Researcher: The target is a fimbrial-type adhesion domain-containing protein from Stenotrophomonas.

Target sequence: MTVTCLVPVRFAFMGIDNTGDSASVATRYGLGLSPDAEKIGGAVISFKDPSSDGSPVHYTRSEDGGQQWEPSGNEGSTWLGKVSINGFSTAPGVVTGPDPIASLQVDLEVRTYVQPTNALTIDDNVPIHGSATVDLIYL

Starting nanobody, numbered sequentially along the chain: DVQLQASGGGSVQAGGSLRLSCVASQNVSIFSMLGWYRQVPGSQRERVALILGDRILYAGSVEGRFTISRDNAKNSIYLQMNNLKPEDSAVYYCRAARKYDYWGQGTQVTVSS

The predicted pose of the binder on its target:
């Protein structure tokens, strides 16, 4: 995933789960419902290896709409939150929020967690349908 | 658990106005995110208007025409939609979020030319 701006700007990302309330774990992204309206599972979307113009950048997160910020992530990865916003800083450990940057390169990893078959009423194949939006927010 | 009830949708001619309401089962002042999204069948939900902390964000296609507001005494958020266009036709969903993400059931807006 790549972001390119004409000038350095502060921005953050927020996830939107387009499947409604289908996630089996409330903080994950839904995979849809079975024909019997059972939650199939959930997905975790994570950022990996973020850089700006070839230089590593670091994660920062706000859980209160951008009023307070904390460093986030472990070993170069953090989750894309549905109820938090995730930005980037040029130094680690920043509590003042995202720094202005003109470019971002970052990988997205999706891990899917499907409920075991004995937790579902399955007579036939059950399709897995996830849909999420990565929403870019200028700060 | 939080429940959101959306209302105020309907059919209107282009250039008309509608006001959407969303009533929460809890005090709306506790949420860090309060907003309106819209969706056409087969498409993703589009952010229309969002109160995000101390910021208000609008989609570029609605800026200057739509206004989001809240009334903490009535546990409600509103979307005033002016100068409506056929492309504004969608199901409109209200959202409230803090630790968890809560959505209303949606209200249909149909704008005819």
């Amino acid at each position: 995933m790549t972001v390119t701006c004409l000038v350095p700007v502060r921005f953050a990302f927020m996830g939107i789960d387009n499947t409604g309330d289908s996630a089996s774990v409330a903080t994950r992204y839904g995979l849809g419902l079975s024909p019997d309206a059972e939650k199939i599972g959930g997905a975790v979307i994570s950022f990996k290896d973020p850089s700006s113009d070839g230089s590593p950048v670091h994660y920062t997160r706000s859980e209160d709409g951008g009023q307070q910020w904390e460093p986030s992530g472990n070993e170069g990865s953090t989750w894309l939150g549905k109820v938090s916003i995730n930005g980037f800083s040029t130094a680690p450990g920043v509590v003042t929020g995202p720094d202005p940057i003109a470019s971002l390169q970052v990988d997205l990893e999706v891990r899917t967690y499907v409920q075991p078959t004995n937790a579902l009423t399955i007579d036939d194949n059950v399709p897995i349908h996830g849909s999420a939006t990565v929403d870019l927010i200028y700060l | 658990d939080v429940q959101l009830q959306a209302s105020g949708g309907g059919s209107v001619q282009a250039g008309g106005s509608l006001r959407l309401s969303c009533v929460a089962s809890q005090n709306v002042s506790i949420f860090s995110m309060l907003g309106w999204y819209r969706q056409v069948p087969g498409s993703q939900r589009e952010r229309v208007a969002l109160i995000l902390g101390d910021r208000i964000l609008y989609a570029g296609s609605v800026e200057g025409r739509f206004t989001i507001s809240r009334d903490n005494a009535k546990n409600s958020i509103y979307l005033q939609m002016n100068n409506l266009k056929p492309e504004d036709s969608a199901v409109y969903y209200c959202r409230a979020a803090r630790k968890y993400d809560y959505w209303g059931q949606g209200t249909q807006v149909t704008v005819s030319s």

Modeller: All structures here are computed, so every effect on binding is a prediction rather than a measurement.

Researcher: What does D54Q do in the nanobody's CDR2?

Modeller: Predicted affinity is essentially unchanged. Both Asp54 and Gln54 only graze the target's Gln67, so the charge seems unimportant here. The binder's Arg47 loses its hydrogen bond to the target's Leu136 backbone at no evident cost. The starting design remains the baseline.

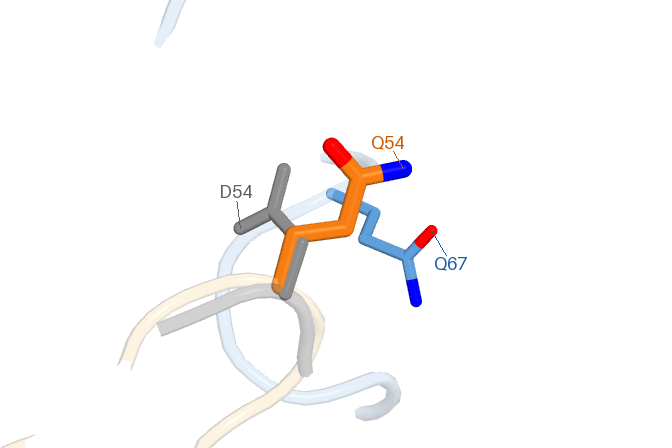
D54Q beside the target's Gln67, with the old side chain gray, the new one orange and target residues blue. The close-ups each come from a single predicted structure, whose polar contacts are dashed; some don't hold up in repeat predictions, and the text doesn't count them.

Researcher: What about R95V, in CDR3?

Modeller: The predicted effect is negative. Arg95 rests against the target's Met14 and hydrogen-bonds to the backbone of its Lys82. Valine, short and nonpolar, holds no lasting contact. The binder's Met33 also leaves the target's Val83 and Ser84, and new contacts elsewhere apparently don't compensate. Arg95 stays.

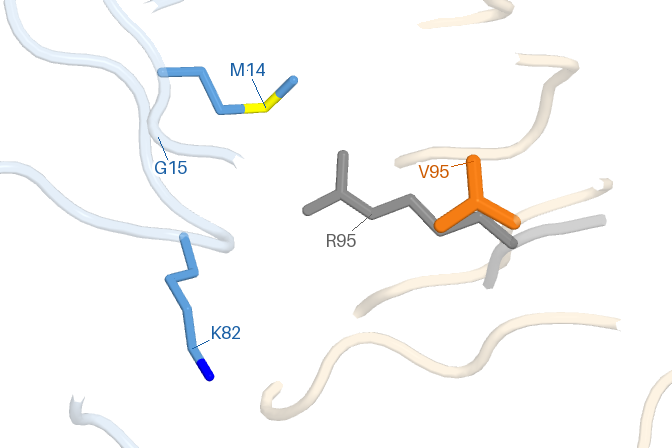
R95V with the target's Met14, Gly15 and Lys82.

Researcher: How does L52Q fare in CDR2?

Modeller: It scores far below the baseline. Leu52 lies against the target's Gly65 and Ile137, whereas with glutamine the model finds no reliable binding arrangement. A polar amide probably suits this greasy patch poorly, so leucine is kept.

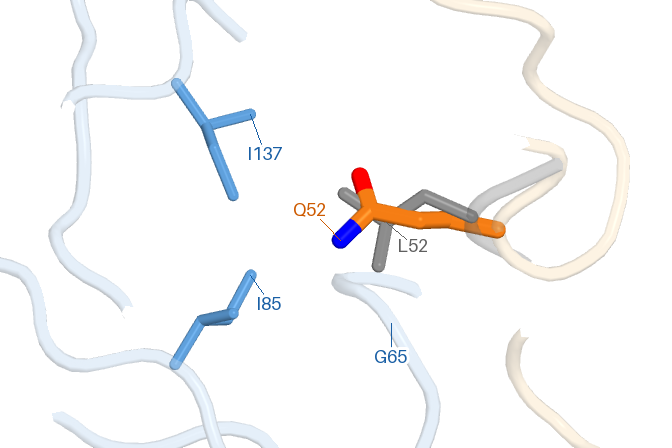
L52Q with the target's Gly65, Ile85 and Ile137.

Researcher: And R55A, in the same loop?

Modeller: Predicted affinity falls. Arg55 leans on the target's Leu139, while alanine makes no stable contact, presumably because it is too short. The change is dropped.

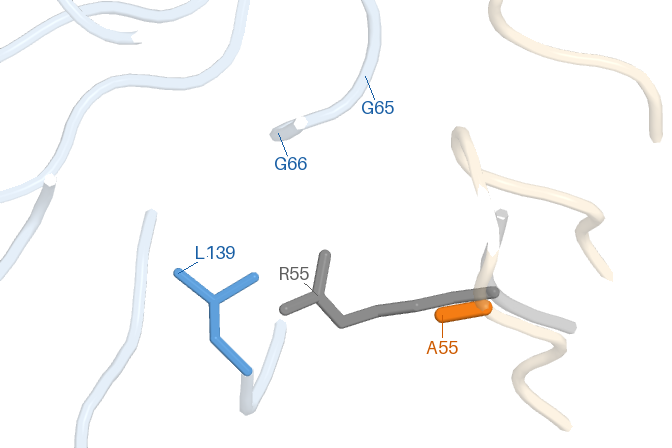
R55A with the target's Gly65, Gly66 and Leu139.

Researcher: What happens with G53R?

Modeller: That design is less likely to bind, by the model, and is set aside. The binder's Gly53 only brushes the target's loop at Asp64, Gly65 and Gln67. Arginine packs against Asp64 and Gln67, and the binder's Asp54 gains a hydrogen bond to Gln67. Added contacts don't explain a decline; perhaps CDR2 needs glycine's small size or backbone freedom.

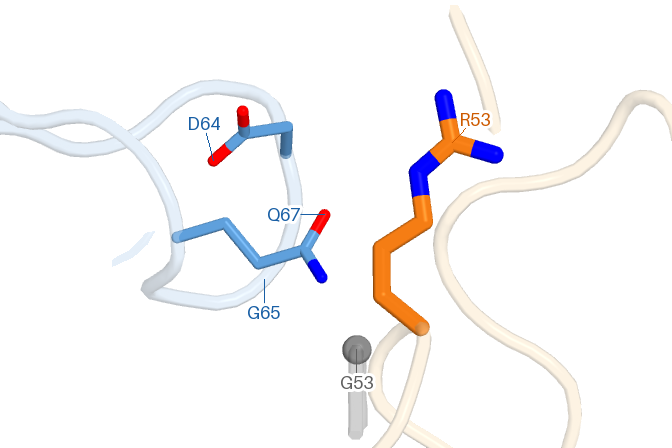
G53R with the target's Asp64, Gly65 and Gln67.

Researcher: Does Y100F, in CDR3, make a difference?

Modeller: It scores about level with the baseline, which stands. Either ring sits against the target's Ala26, suggesting that tyrosine's hydroxyl contributes little.

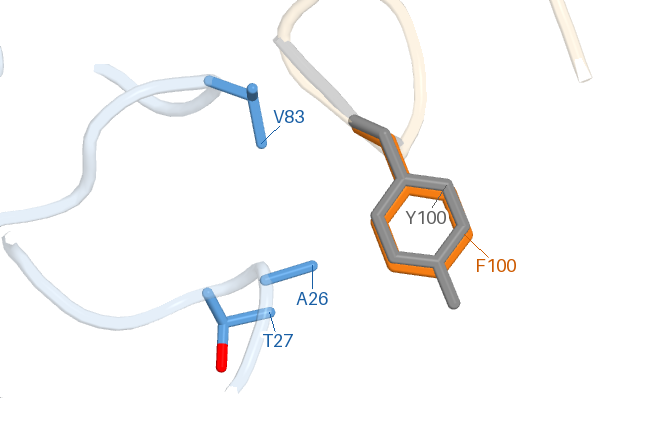
Y100F with the target's Ala26, Thr27 and Val83.

Researcher: What does G53L give?

Modeller: Predicted affinity is lower, so Gly53 stays. Like arginine, leucine presses on the target's Asp64 and Gln67. The binder's Asp101 gains a salt bridge to the target's Lys82, but Leu52 loses the target's Ile137. Since an uncharged side chain also does worse, charge alone is unlikely to be the problem.

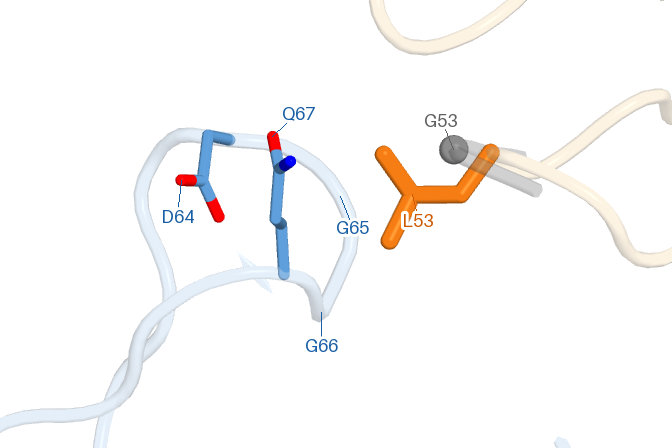
G53L with the target's Asp64, Gly65, Gly66 and Gln67.

Researcher: And R98S, in CDR3?

Modeller: The predicted effect is neutral, and the baseline holds. Arg98 hardly reaches the target's Val83, and the same goes for serine, so there seems little to lose.

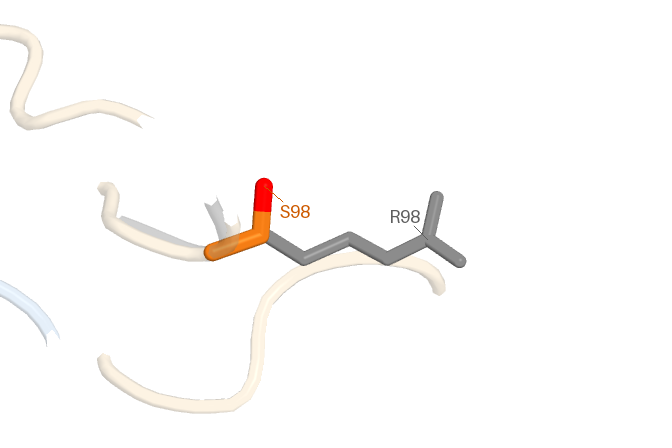
R98S, with no target residue near enough to be drawn.

Researcher: How does S32P do in CDR1?

Modeller: Predicted affinity rises, and this design becomes the baseline. Proline sits against the target's Asp64 just as serine does, while the binder's Leu52 gains contact with the target's Ile85. Proline restricts the backbone, so it may hold CDR1 in a shape that seats the neighbouring CDR2 better.

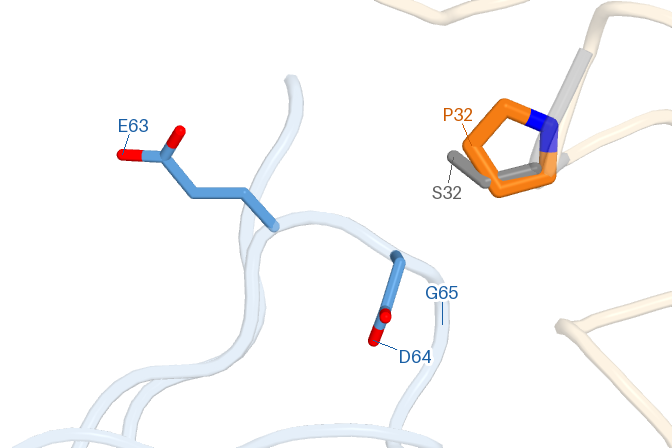
S32P with the target's Glu63, Asp64 and Gly65.

Researcher: With Pro32 in place, what about G53T?

Modeller: It scores below the new baseline and isn't kept. Where glycine only skims the target, threonine hydrogen-bonds to the Asp64 backbone and packs against Gln67. Other contacts appear too, but the binder's Leu52 loses Ile85. Arginine, leucine and threonine all add local contact yet do worse, which suggests that a side chain here crowds or strains the loop.

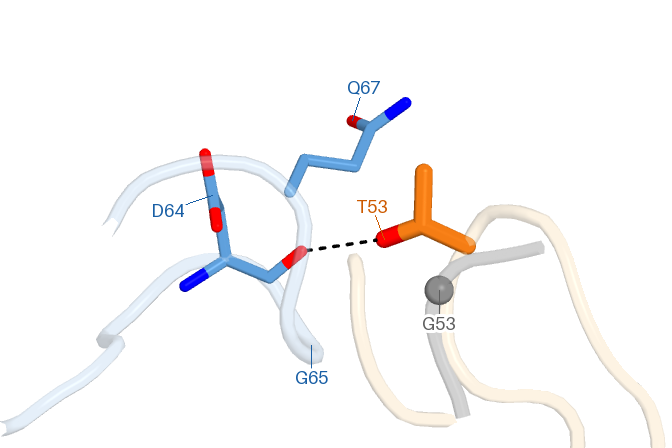
G53T with the target's Asp64, Gly65 and Gln67.

Researcher: What does R98Y do?

Modeller: Predicted affinity stays about the same, as does the baseline. Tyrosine grazes the target's Glu63 instead of Val83. The binder's Arg95 gains a hydrogen bond to the target's Gly15 backbone, while Met33 loses the target's Ser84. With serine also tolerated, position 98 looks peripheral.

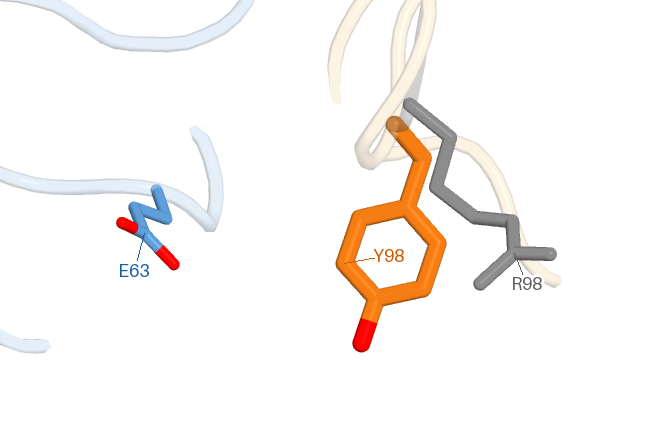
R98Y beside the target's Glu63.

Researcher: And R55K?

Modeller: By the model, it is about as likely to bind as the baseline, so Arg55 remains. Lysine trades arginine's packing on the target's Leu139 for a hydrogen bond to that residue's backbone. Given the alanine result, a long, basic side chain that reaches Leu139 appears useful.

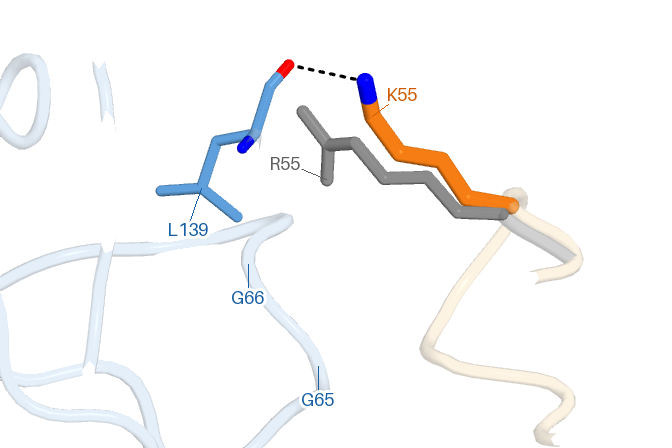
R55K with the target's Gly65, Gly66 and Leu139.

Researcher: What comes of A97P, in CDR3?

Modeller: The predicted effect is positive, and Pro97 joins Pro32 in the baseline. Alanine touches the target's Val83, while proline's ring also reaches Met14, plausibly filling that hydrophobic spot and stiffening the loop. The binder's Met33 moves from Val83 and Ser84 to Gly65, and Leu52 gives up Ile137. Its Gln44 now packs on the target's Asn18, and Arg55 hydrogen-bonds to the Leu139 backbone, so the gain may be spread across the interface.

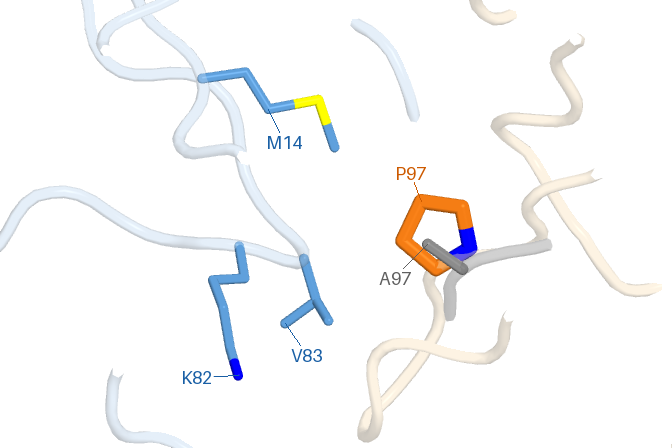
A97P with the target's Met14, Lys82 and Val83.

Researcher: What if that position then changes again, with P97Y?

Modeller: Predicted affinity falls sharply, so proline stays. Tyrosine keeps the target's Val83 but loses Met14, and the nanobody shifts on the target. Despite some new contacts, its Pro32, Met33 and Gln44 part from Asp64, Gly65 and Asn18, respectively. The aromatic ring is probably too bulky for a spot that accommodates alanine or proline.

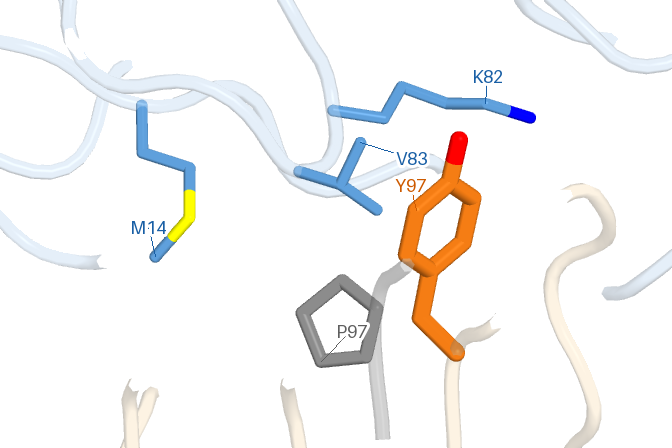
P97Y with the target's Met14, Lys82 and Val83.

Researcher: How does D101Q fare in CDR3?

Modeller: This design is much less likely to bind, by the model, and is discarded. Asp101 lies against the target's Lys82, where its negative charge is complementary. Neutral glutamine instead hydrogen-bonds to the target's Asp17 backbone. The binder's Gln44 and Arg45 lose their contacts with Asn18, and Pro97 loses Met14, so aspartate may help position both CDR3 and the framework.

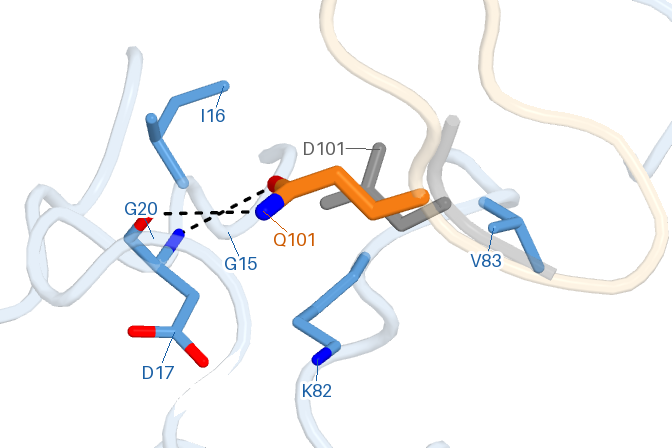
D101Q with nearby target residues, including Ile16, Asp17 and Lys82.

Researcher: Which design is best overall?

Modeller: The one carrying S32P and A97P, which scores far above the start and has a confidently predicted interface.

Final sequence: DVQLQASGGGSVQAGGSLRLSCVASQNVSIFPMLGWYRQVPGSQRERVALILGDRILYAGSVEGRFTISRDNAKNSIYLQMNNLKPEDSAVYYCRAPRKYDYWGQGTQVTVSS

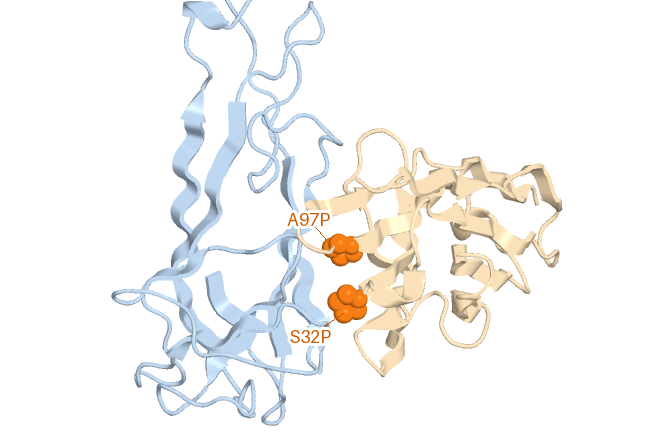
The final complex, with the target pale blue, the binder pale orange and the side chains that differ from the start as orange spheres.

Researcher: What does this target want from a binder?

Modeller: The predictions favor compact, nonpolar side chains against its loops and the nearby Met14: Pro32 on the target's Asp64, Leu52 on Gly65 and Ile85, and Pro97 on Met14 and Val83. They also favor Arg95 reaching the Gly15 and Lys82 backbones, Asp101 beside Lys82, and arginine or lysine at 55 for Leu139. Either tyrosine or phenylalanine serves at 100, and positions 54 and 98 tolerate the changes tried.

The framework contributes modelled contacts too, though none is varied here: Tyr37 and Trp103 cover the target's Ile16, Gln44 and Arg45 engage Asn18, and Arg47 forms a salt bridge with Asp135.

The predictions argue against replacing Gly53, making 52 polar, shortening 55 or 95, putting a bulky aromatic at 97, or neutralizing 101.